Interviewer: The target is 8-oxo-dGTP diphosphatase from Owenweeksia hongkongensis: MIRVVCAIIKNADGKLLLTQRSGKMDHSYHWEFPGGKVENDETDYAAITREIWEELQIEVEPLKKLTQVDWQYPNKKIALVPIICEIRSGTLNLNEHLDFVWLAINELTELNVLGADREVVNNLKRVYEN

The starting antibody Fv is: VH: QVQLVQSGAEVKKPGASVKVSCKASGYSISSYGLSWVRQAPGQGLEWMGVIYVEAPTKYAQKLQGRVTMTTDTSTSTAYMELRSLRSDDTAVYYCARSIGGTLGVWGQGTTVTVSS VL: DIQMTQSPSSLSASVGDRVTITCRASEDINNGLSWYQQKPGKAPKLLIYAADKLQTGVPSRFSGSGSGTDFTLTISSLQPEDFATYYCQQRHDGITFGQGTKLEIK

Structure prediction before any mutation:
């Protein structure tokens, strides 16, 4: 099982950041919360800080881990750990991803979101709507 | 309903600049990129670039250095300025909302005529 | 830059005809292709995105197919309002349009 972290980032209007995978990536053109694999000897917080800097050129402060999502893709099983993050500095610059959006939680269900990230969206809806 | 409404037609002399506005309604301009596309008379569509509220603008390489795109979130308006105008800049200029490079909502177009 | 080549550049057809227009990318673009319709004096209108997905409000006589480098737009039974210019557009790396295909009444 591969451990993966993703960042839940809100702007001043309370909208969430999602990024679109490029046509050269697996799951081409799917939308996801930005993140990546936890490397050897990293904490989850170190991993998300590194991944967001590498992918988006922003510095984030990790604040809180959310409920882990275990997901079975055809060729791999992942443990996805969503992490609430706050932007400390920088301006979004997409180094790998094709595009990004800022959307309210109820708008995310209309995007073609990657499988595990769909479950993160569902969990977020339950928490924020209750 | 999502709508993009552009400024009116412009007539310019070579060497001048033009600034076209695109006012968005029905969504937040901070949510998505906005592309600019132009079309010379009798010609096809030419992408000029995409502006984001809080991310670097991407410009078509042919226009790099002559075009500036900006936004004003307080008025929900995007702007495209093209400098050092030439007669071959005569075109209809469109703004279009970009989601992953798909242009689903377009402004009505702004005719810019460059003549002496 | 990824070049998009449409074929044919123009065609004549009658109401009720089945029409196909092709688009070829200079490199593999996966399904990162859209089709647009443009009538004279009007802005382009999105018909198909992700190669084969129909935009909301577009009649079902329009369909798209293909992936990689070769793509097709099909109009299954041509209507009077379908006479227009059609553009393909890639989103794989930047944005590039095909040169257009003008569909005229016969």
């Amino acid at each position: 099982m591969i451990r993966v972290v993703c960042a839940i980032i809100k702007n001043a209007d309370g909208k969430l950041l999602l990024t679109q995978r490029s046509g050269k990536m697996d799951h081409s053109y799917h939308w996801e919360f930005p993140g990546g694999k936890v490397e050897n000897d990293e904490t989850d917080y170190a991993a998300i800080t590194r991944e967001i800097w590498e992918e988006l050129q922003i510095e984030v402060e990790p604040l809180k881990k959310l409920t882990q999502v275990d997901w079975q893709y055809p060729n791999k099983k992942i443990a996805l750990v969503p992490i609430i993050c706050e932007i400390r500095s920088g301006t979004l610059n997409l180094n790998e991803h094709l595009d990004f959006v800022w959307l309210a939680i109820n708008e995310l269900t209309e995007l073609n979101v990657l499988g595990a990230d769909r479950e993160v969206v569902n969990n977020l809806k339950r928490v924020y709507e209750n | 309903q999502v709508q993009l409404v552009q400024s009116g037609a412009e007539v310019k002399k070579p060497g001048a600049s033009v600034k076209v506005s695109c006012k968005a309604s029905g969504y937040s301009i901070s949510s998505y990129g906005l592309s600019w596309v132009r079309q010379a008379p009798g010609q096809g569509l030419e992408w000029m670039g995409v502006i984001y509220v809080e991310a670097p603008t991407k410009y078509a390489q042919k226009l790099q250095g002559r075009v500036t795109m900006t936004t004003d979130t307080s008025t929900s308006t995007a702007y495209m300025e093209l400098r050092s105008l030439r007669s071959d800049d005569t075109a209809v200029y469109y703004c279009a909302r970009s989601i992953g490079g798909t242009l689903g909502v377009w402004g009505q177009g702004t005719t810019v005529t460059v003549s002496s | 830059d990824i070049q998009m080549t449409q074929s044919p550049s123009s065609l004549s057809a009658s109401v009720g005809d089945r029409v196909t227009i092709t688009c070829r990318a200079s490199e593999d673009i996966n399904n990162g292709l859209s089709w647009y319709q443009q009538k004279p004096g009007k802005a382009p209108k999105l018909l198909i995105y992700a190669a084969d997905k129909l935009q909301t409000g577009v009649p079902s006589r329009f369909s798209g197919s293909g992936s990689g480098t070769d793509f097709t737009l099909t109009i299954s039974s041509l209507q009077p309002e379908d006479f227009a210019t059609y553009y393909c557009q890639q989103r794989h790396d930047g944005i590039t349009f095909g040169q257009g295909t003008k569909l005229e009444i016969k």

Designer: Every structure here, and every gain, loss or tie in binding, is computed rather than measured.

Interviewer: Take H:A55->G, numbering sequentially along each chain, with H: for heavy, L: for light and no prefix for the target. This CDR-H2 alanine rests against F100. Would binding stay the same?

Designer: No, it is predicted to increase, so this becomes the current lead. Glycine only grazes L92 and F100. Losing the methyl may relieve crowding or let the loop bend more comfortably.

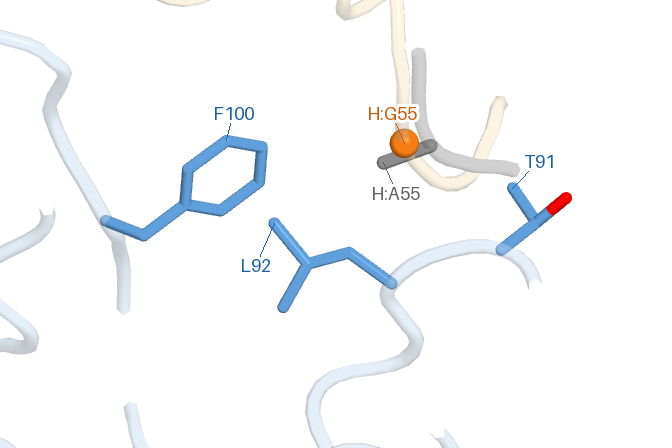
H:A55->G near T91, L92 and F100, with the old side chain gray, the new one orange and target residues blue. These views use one predicted model apiece and draw its polar contacts as dashes; some don't hold up in repeat predictions, and the text doesn't count them.

Interviewer: In CDR-H3, H:I99 just brushes W31 and D99. Does H:I99->L improve binding?

Designer: Yes, in the prediction, and it carries forward. Leucine packs against W31 and L111. It branches farther from the backbone than isoleucine, which probably suits this hydrophobic patch.

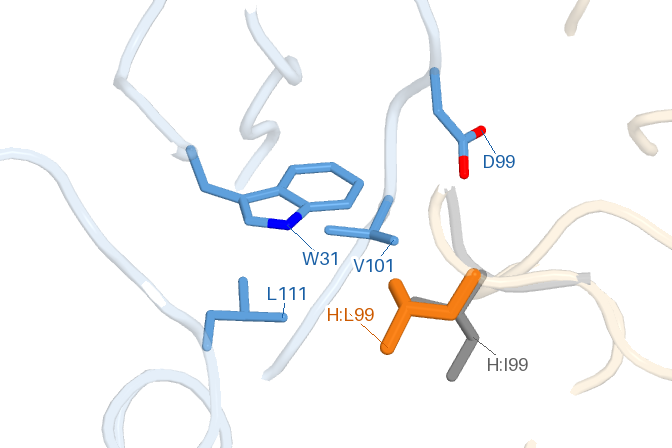
H:I99->L with target W31, D99, V101 and L111.

Interviewer: H:Y32, in CDR-H1, lies against V101 and L103. Can you tell me whether H:Y32->F helps or hurts?

Designer: It hurts predicted binding. The ring keeps both contacts, and H:S31 even gains a hydrogen bond to K15. The hydroxyl seems to matter, but the contacts don't show why.

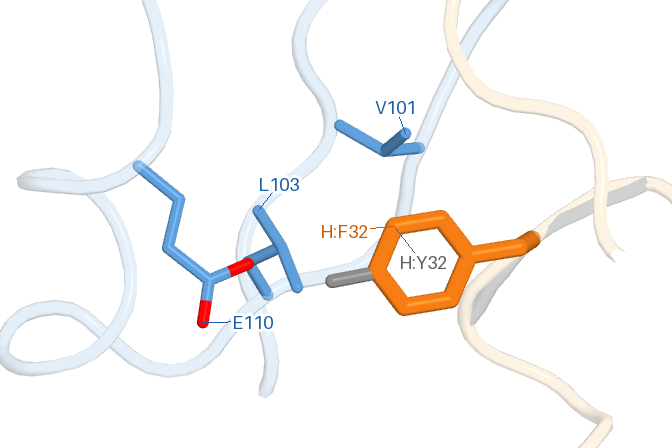
H:Y32->F with target V101, L103 and E110.

Interviewer: H:Y52, in CDR-H2, hydrogen-bonds to D99 and presses against D99 and F100. Would H:Y52->I compromise the hold?

Designer: Yes, severely, by the prediction. No reliable binding arrangement emerges. Isoleucine offers neither a hydroxyl for the aspartate nor a ring for the phenylalanine, which plausibly explains the loss.

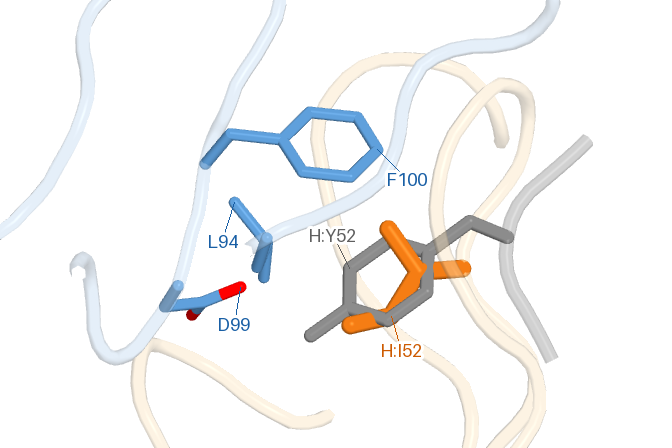
H:Y52->I laid onto the earlier design's pose, with target L94, D99 and F100.

Interviewer: H:G55 now skims T91, L92 and F100. Is the H:G55->N candidate tighter or looser than the current lead?

Designer: Far looser, computationally, and its placement on the target is uncertain. Since glycine also beats alanine, I infer that this spot has little room or needs glycine's backbone freedom.

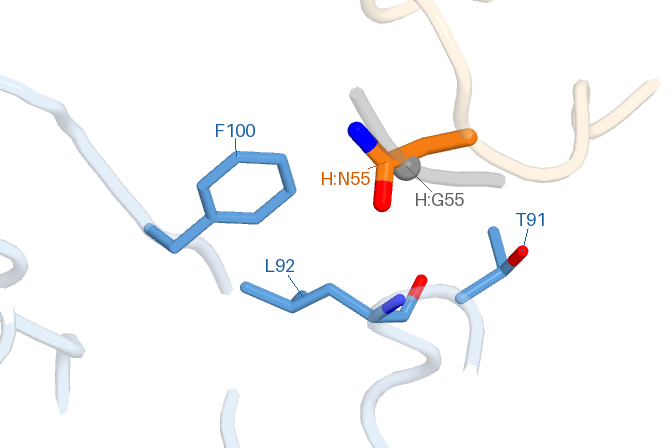
H:G55->N with target T91, L92 and F100.

Interviewer: Next door, H:E54 hardly reaches L92. Could H:E54->Y boost affinity?

Designer: No, predicted affinity drops sharply. Tyrosine finds new partners in N11 and W102, but accommodating its large ring may disturb the loop's fit.

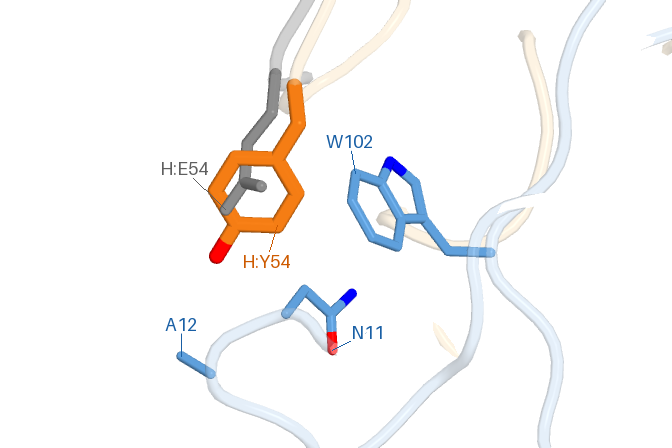
H:E54->Y with target N11, A12 and W102.

Interviewer: In CDR-L1, the backbone of L:I29 hydrogen-bonds to target Y29. With L:I29->M as the only difference, would binding hold steady?

Designer: Yes, the estimate is about level, so isoleucine stays. The bond survives, as it needs no particular side chain. L:N30 loses its packing against Y29, at no evident cost.

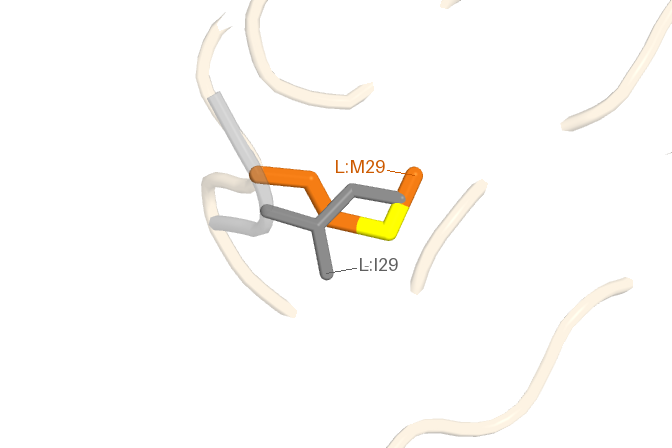
L:I29->M, with no target residue close enough to draw.

Interviewer: H:S31, in CDR-H1, makes two hydrogen bonds to the W102 backbone, one from its own backbone and one from its hydroxyl. Does H:S31->D improve binding?

Designer: No, predicted binding gets worse. Aspartate keeps the backbone bond, packs against W102 and forms a salt bridge with K15, while several contacts shift elsewhere. The hydroxyl's bond is gone, though, and an exposed salt bridge may be poor compensation.

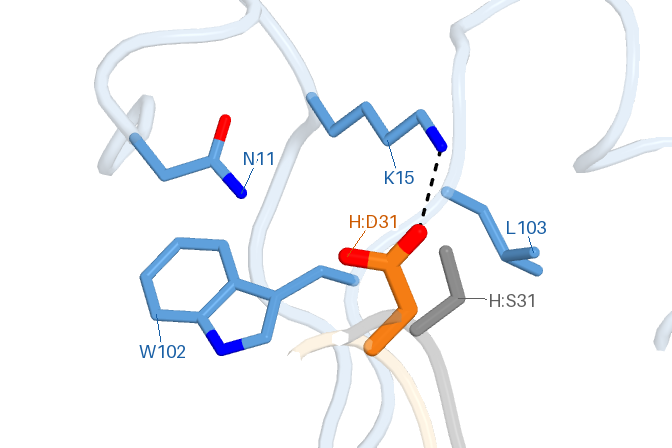
H:S31->D with target N11, K15, W102 and L103.

Interviewer: What about H:S31->Y/H:Y52->V, replacing both that serine on W102 and the tyrosine on D99 and F100? Better or worse?

Designer: Much worse in the prediction, with no dependable pose. Both hydrogen-bonding side chains change at once, so I can't divide the blame, though isoleucine at H:52 already fares badly alone.

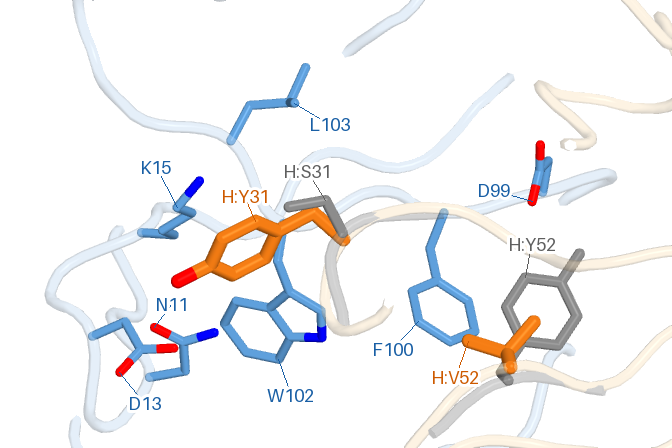
H:S31->Y/H:Y52->V laid onto the earlier design's pose, with target N11, D13, K15, D99, F100, W102 and L103.

Interviewer: H:G101, in CDR-H3, scarcely meets D99. L:H92, in CDR-L3, sits against G23 and hydrogen-bonds to Y29. Would H:G101->L/L:H92->Y weaken the grip?

Designer: Unlikely; it is predicted to tighten, and both substitutions join the current lead. Leucine packs against L98, while tyrosine covers G23 and K24 but gives up the bond to Y29. More buried surface may be the reason, though neither substitution can take the credit alone.

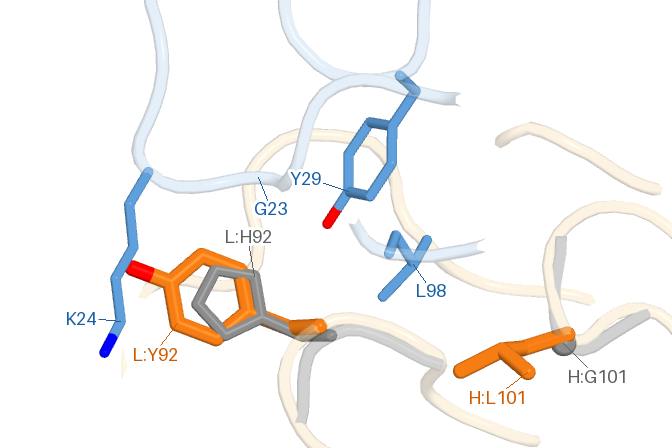
H:G101->L/L:H92->Y with target G23, K24, Y29 and L98.

Interviewer: H:P56, in CDR-H2, nestles against N93 and F100. Is H:P56->N tighter or looser?

Designer: Looser, as modelled. Asparagine makes a backbone-to-backbone hydrogen bond with L92, and both bonds to and packs against N93, but loses F100. Proline's rigidity and nonpolar contact are probably worth more than the added polar bonds.

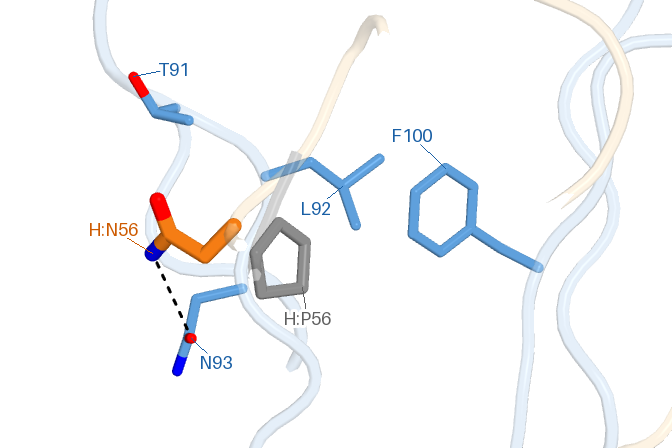
H:P56->N with target T91, L92, N93 and F100.

Interviewer: H:E54 lightly touches T91 and L92 in the current lead. Could H:E54->G boost affinity?

Designer: No, predicted affinity stays about level, and glutamate remains. Glycine makes the same faint contacts. The side chain apparently adds little, although tyrosine's result suggests that bulk here can do harm.

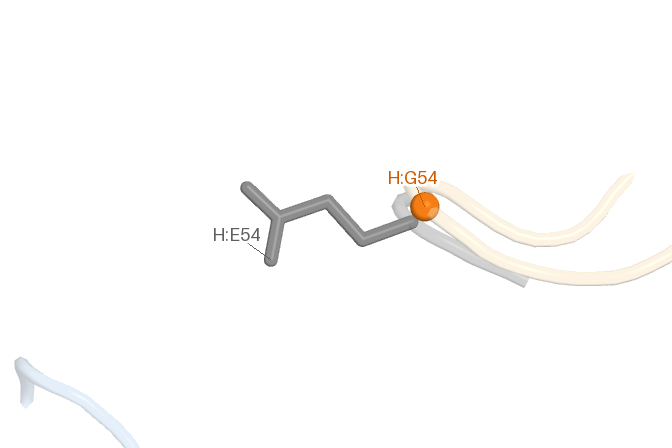
H:E54->G, with no target residue near enough to show.

Interviewer: L:D93, in CDR-L3, has no consistent target contact. Would binding remain the same with L:D93->E?

Designer: Yes, roughly, in the computation, so it isn't kept. The longer acid just reaches K24, probably too fleetingly for their opposite charges to matter.

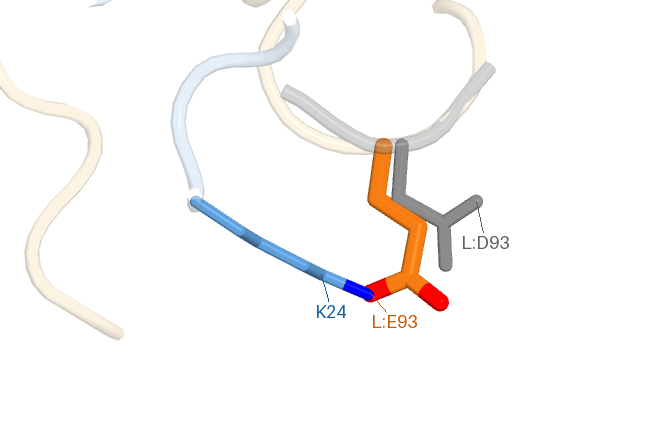
L:D93->E with target K24.

Interviewer: In the current lead, H:S31 hydrogen-bonds to K15 as well as twice to W102. Does H:S31->I improve binding?

Designer: No, predicted binding is far worse. Isoleucine leans on W102 but makes none of those bonds. H:Y32 also loses L103, H:P56 loses N93 and H:L99 loses L111. Together with aspartate's result, this suggests the site needs a small hydroxyl side chain.

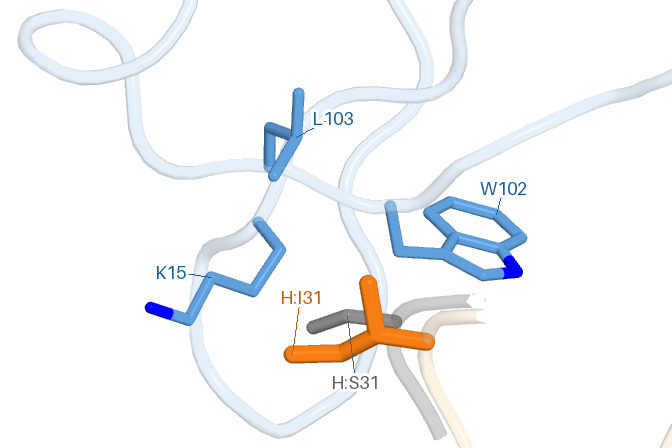
H:S31->I with target K15, W102 and L103.

Interviewer: H:S30, in CDR-H1, grazes W102, and L:G32, in CDR-L1, grazes Y29. Does H:S30->T/L:G32->A improve or worsen binding?

Designer: It greatly worsens predicted binding. Threonine brushes N11, D13 and W102, alanine packs against Y29, and H:P56 gains contact with L92. These contacts don't explain the drop. Either added methyl could strain its loop, but the pair can't tell us which.

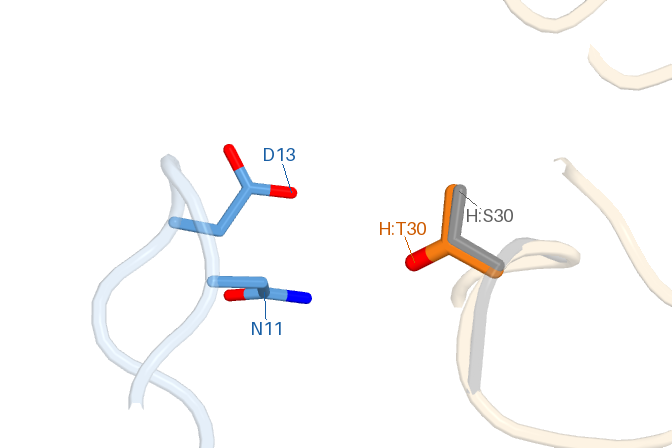
The H:S30->T substitution with target N11 and D13.

Interviewer: Which design comes out best overall?

Designer: The one carrying H:A55->G/H:I99->L/H:G101->L/L:H92->Y. It is predicted to bind far better than the start, with a confidently modelled interface: VH: QVQLVQSGAEVKKPGASVKVSCKASGYSISSYGLSWVRQAPGQGLEWMGVIYVEGPTKYAQKLQGRVTMTTDTSTSTAYMELRSLRSDDTAVYYCARSLGLTLGVWGQGTTVTVSS VL: DIQMTQSPSSLSASVGDRVTITCRASEDINNGLSWYQQKPGKAPKLLIYAADKLQTGVPSRFSGSGSGTDFTLTISSLQPEDFATYYCQQRYDGITFGQGTKLEIK

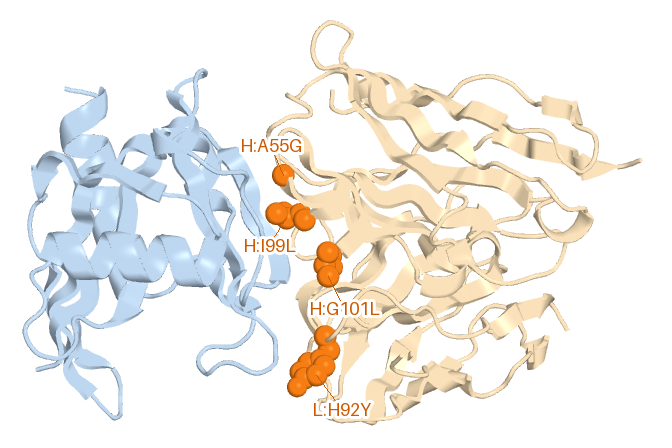
The whole final complex, with the target pale blue, the binder pale orange and side chains that differ from the start as orange spheres.

Interviewer: So what does this target want from a binder?

Designer: The predictions favor a heavy chain fitted closely along the target strand from L98 to L103. That means serine at H:31 bonding to W102 and K15, tyrosine at H:32 over V101 and L103, and tyrosine at H:52 engaging D99 and F100. They also favor glycine at H:55, proline at H:56 against N93 and F100, and leucine at H:99 against W31 and L111, beside the backbone bond from H:G100 to D99.

In the light chain, L:I29, L:N30 and L:R91 gather around target Y29, with L:N30 also bonding to S28. Leucine at H:101, on L98, and tyrosine at L:92, on G23 and K24, are favored as a pair. The single substitutions L:I29->M, L:D93->E and H:E54->G make little predicted difference.

The predictions argue against a large ring at H:54, a side chain at H:55, enlarging H:30 and L:32 together, and giving up the hydroxyl-bearing residues at H:31, H:32 or H:52. Extra contacts, even a salt bridge or new hydrogen bonds, are not favored when they displace a side chain that already fits.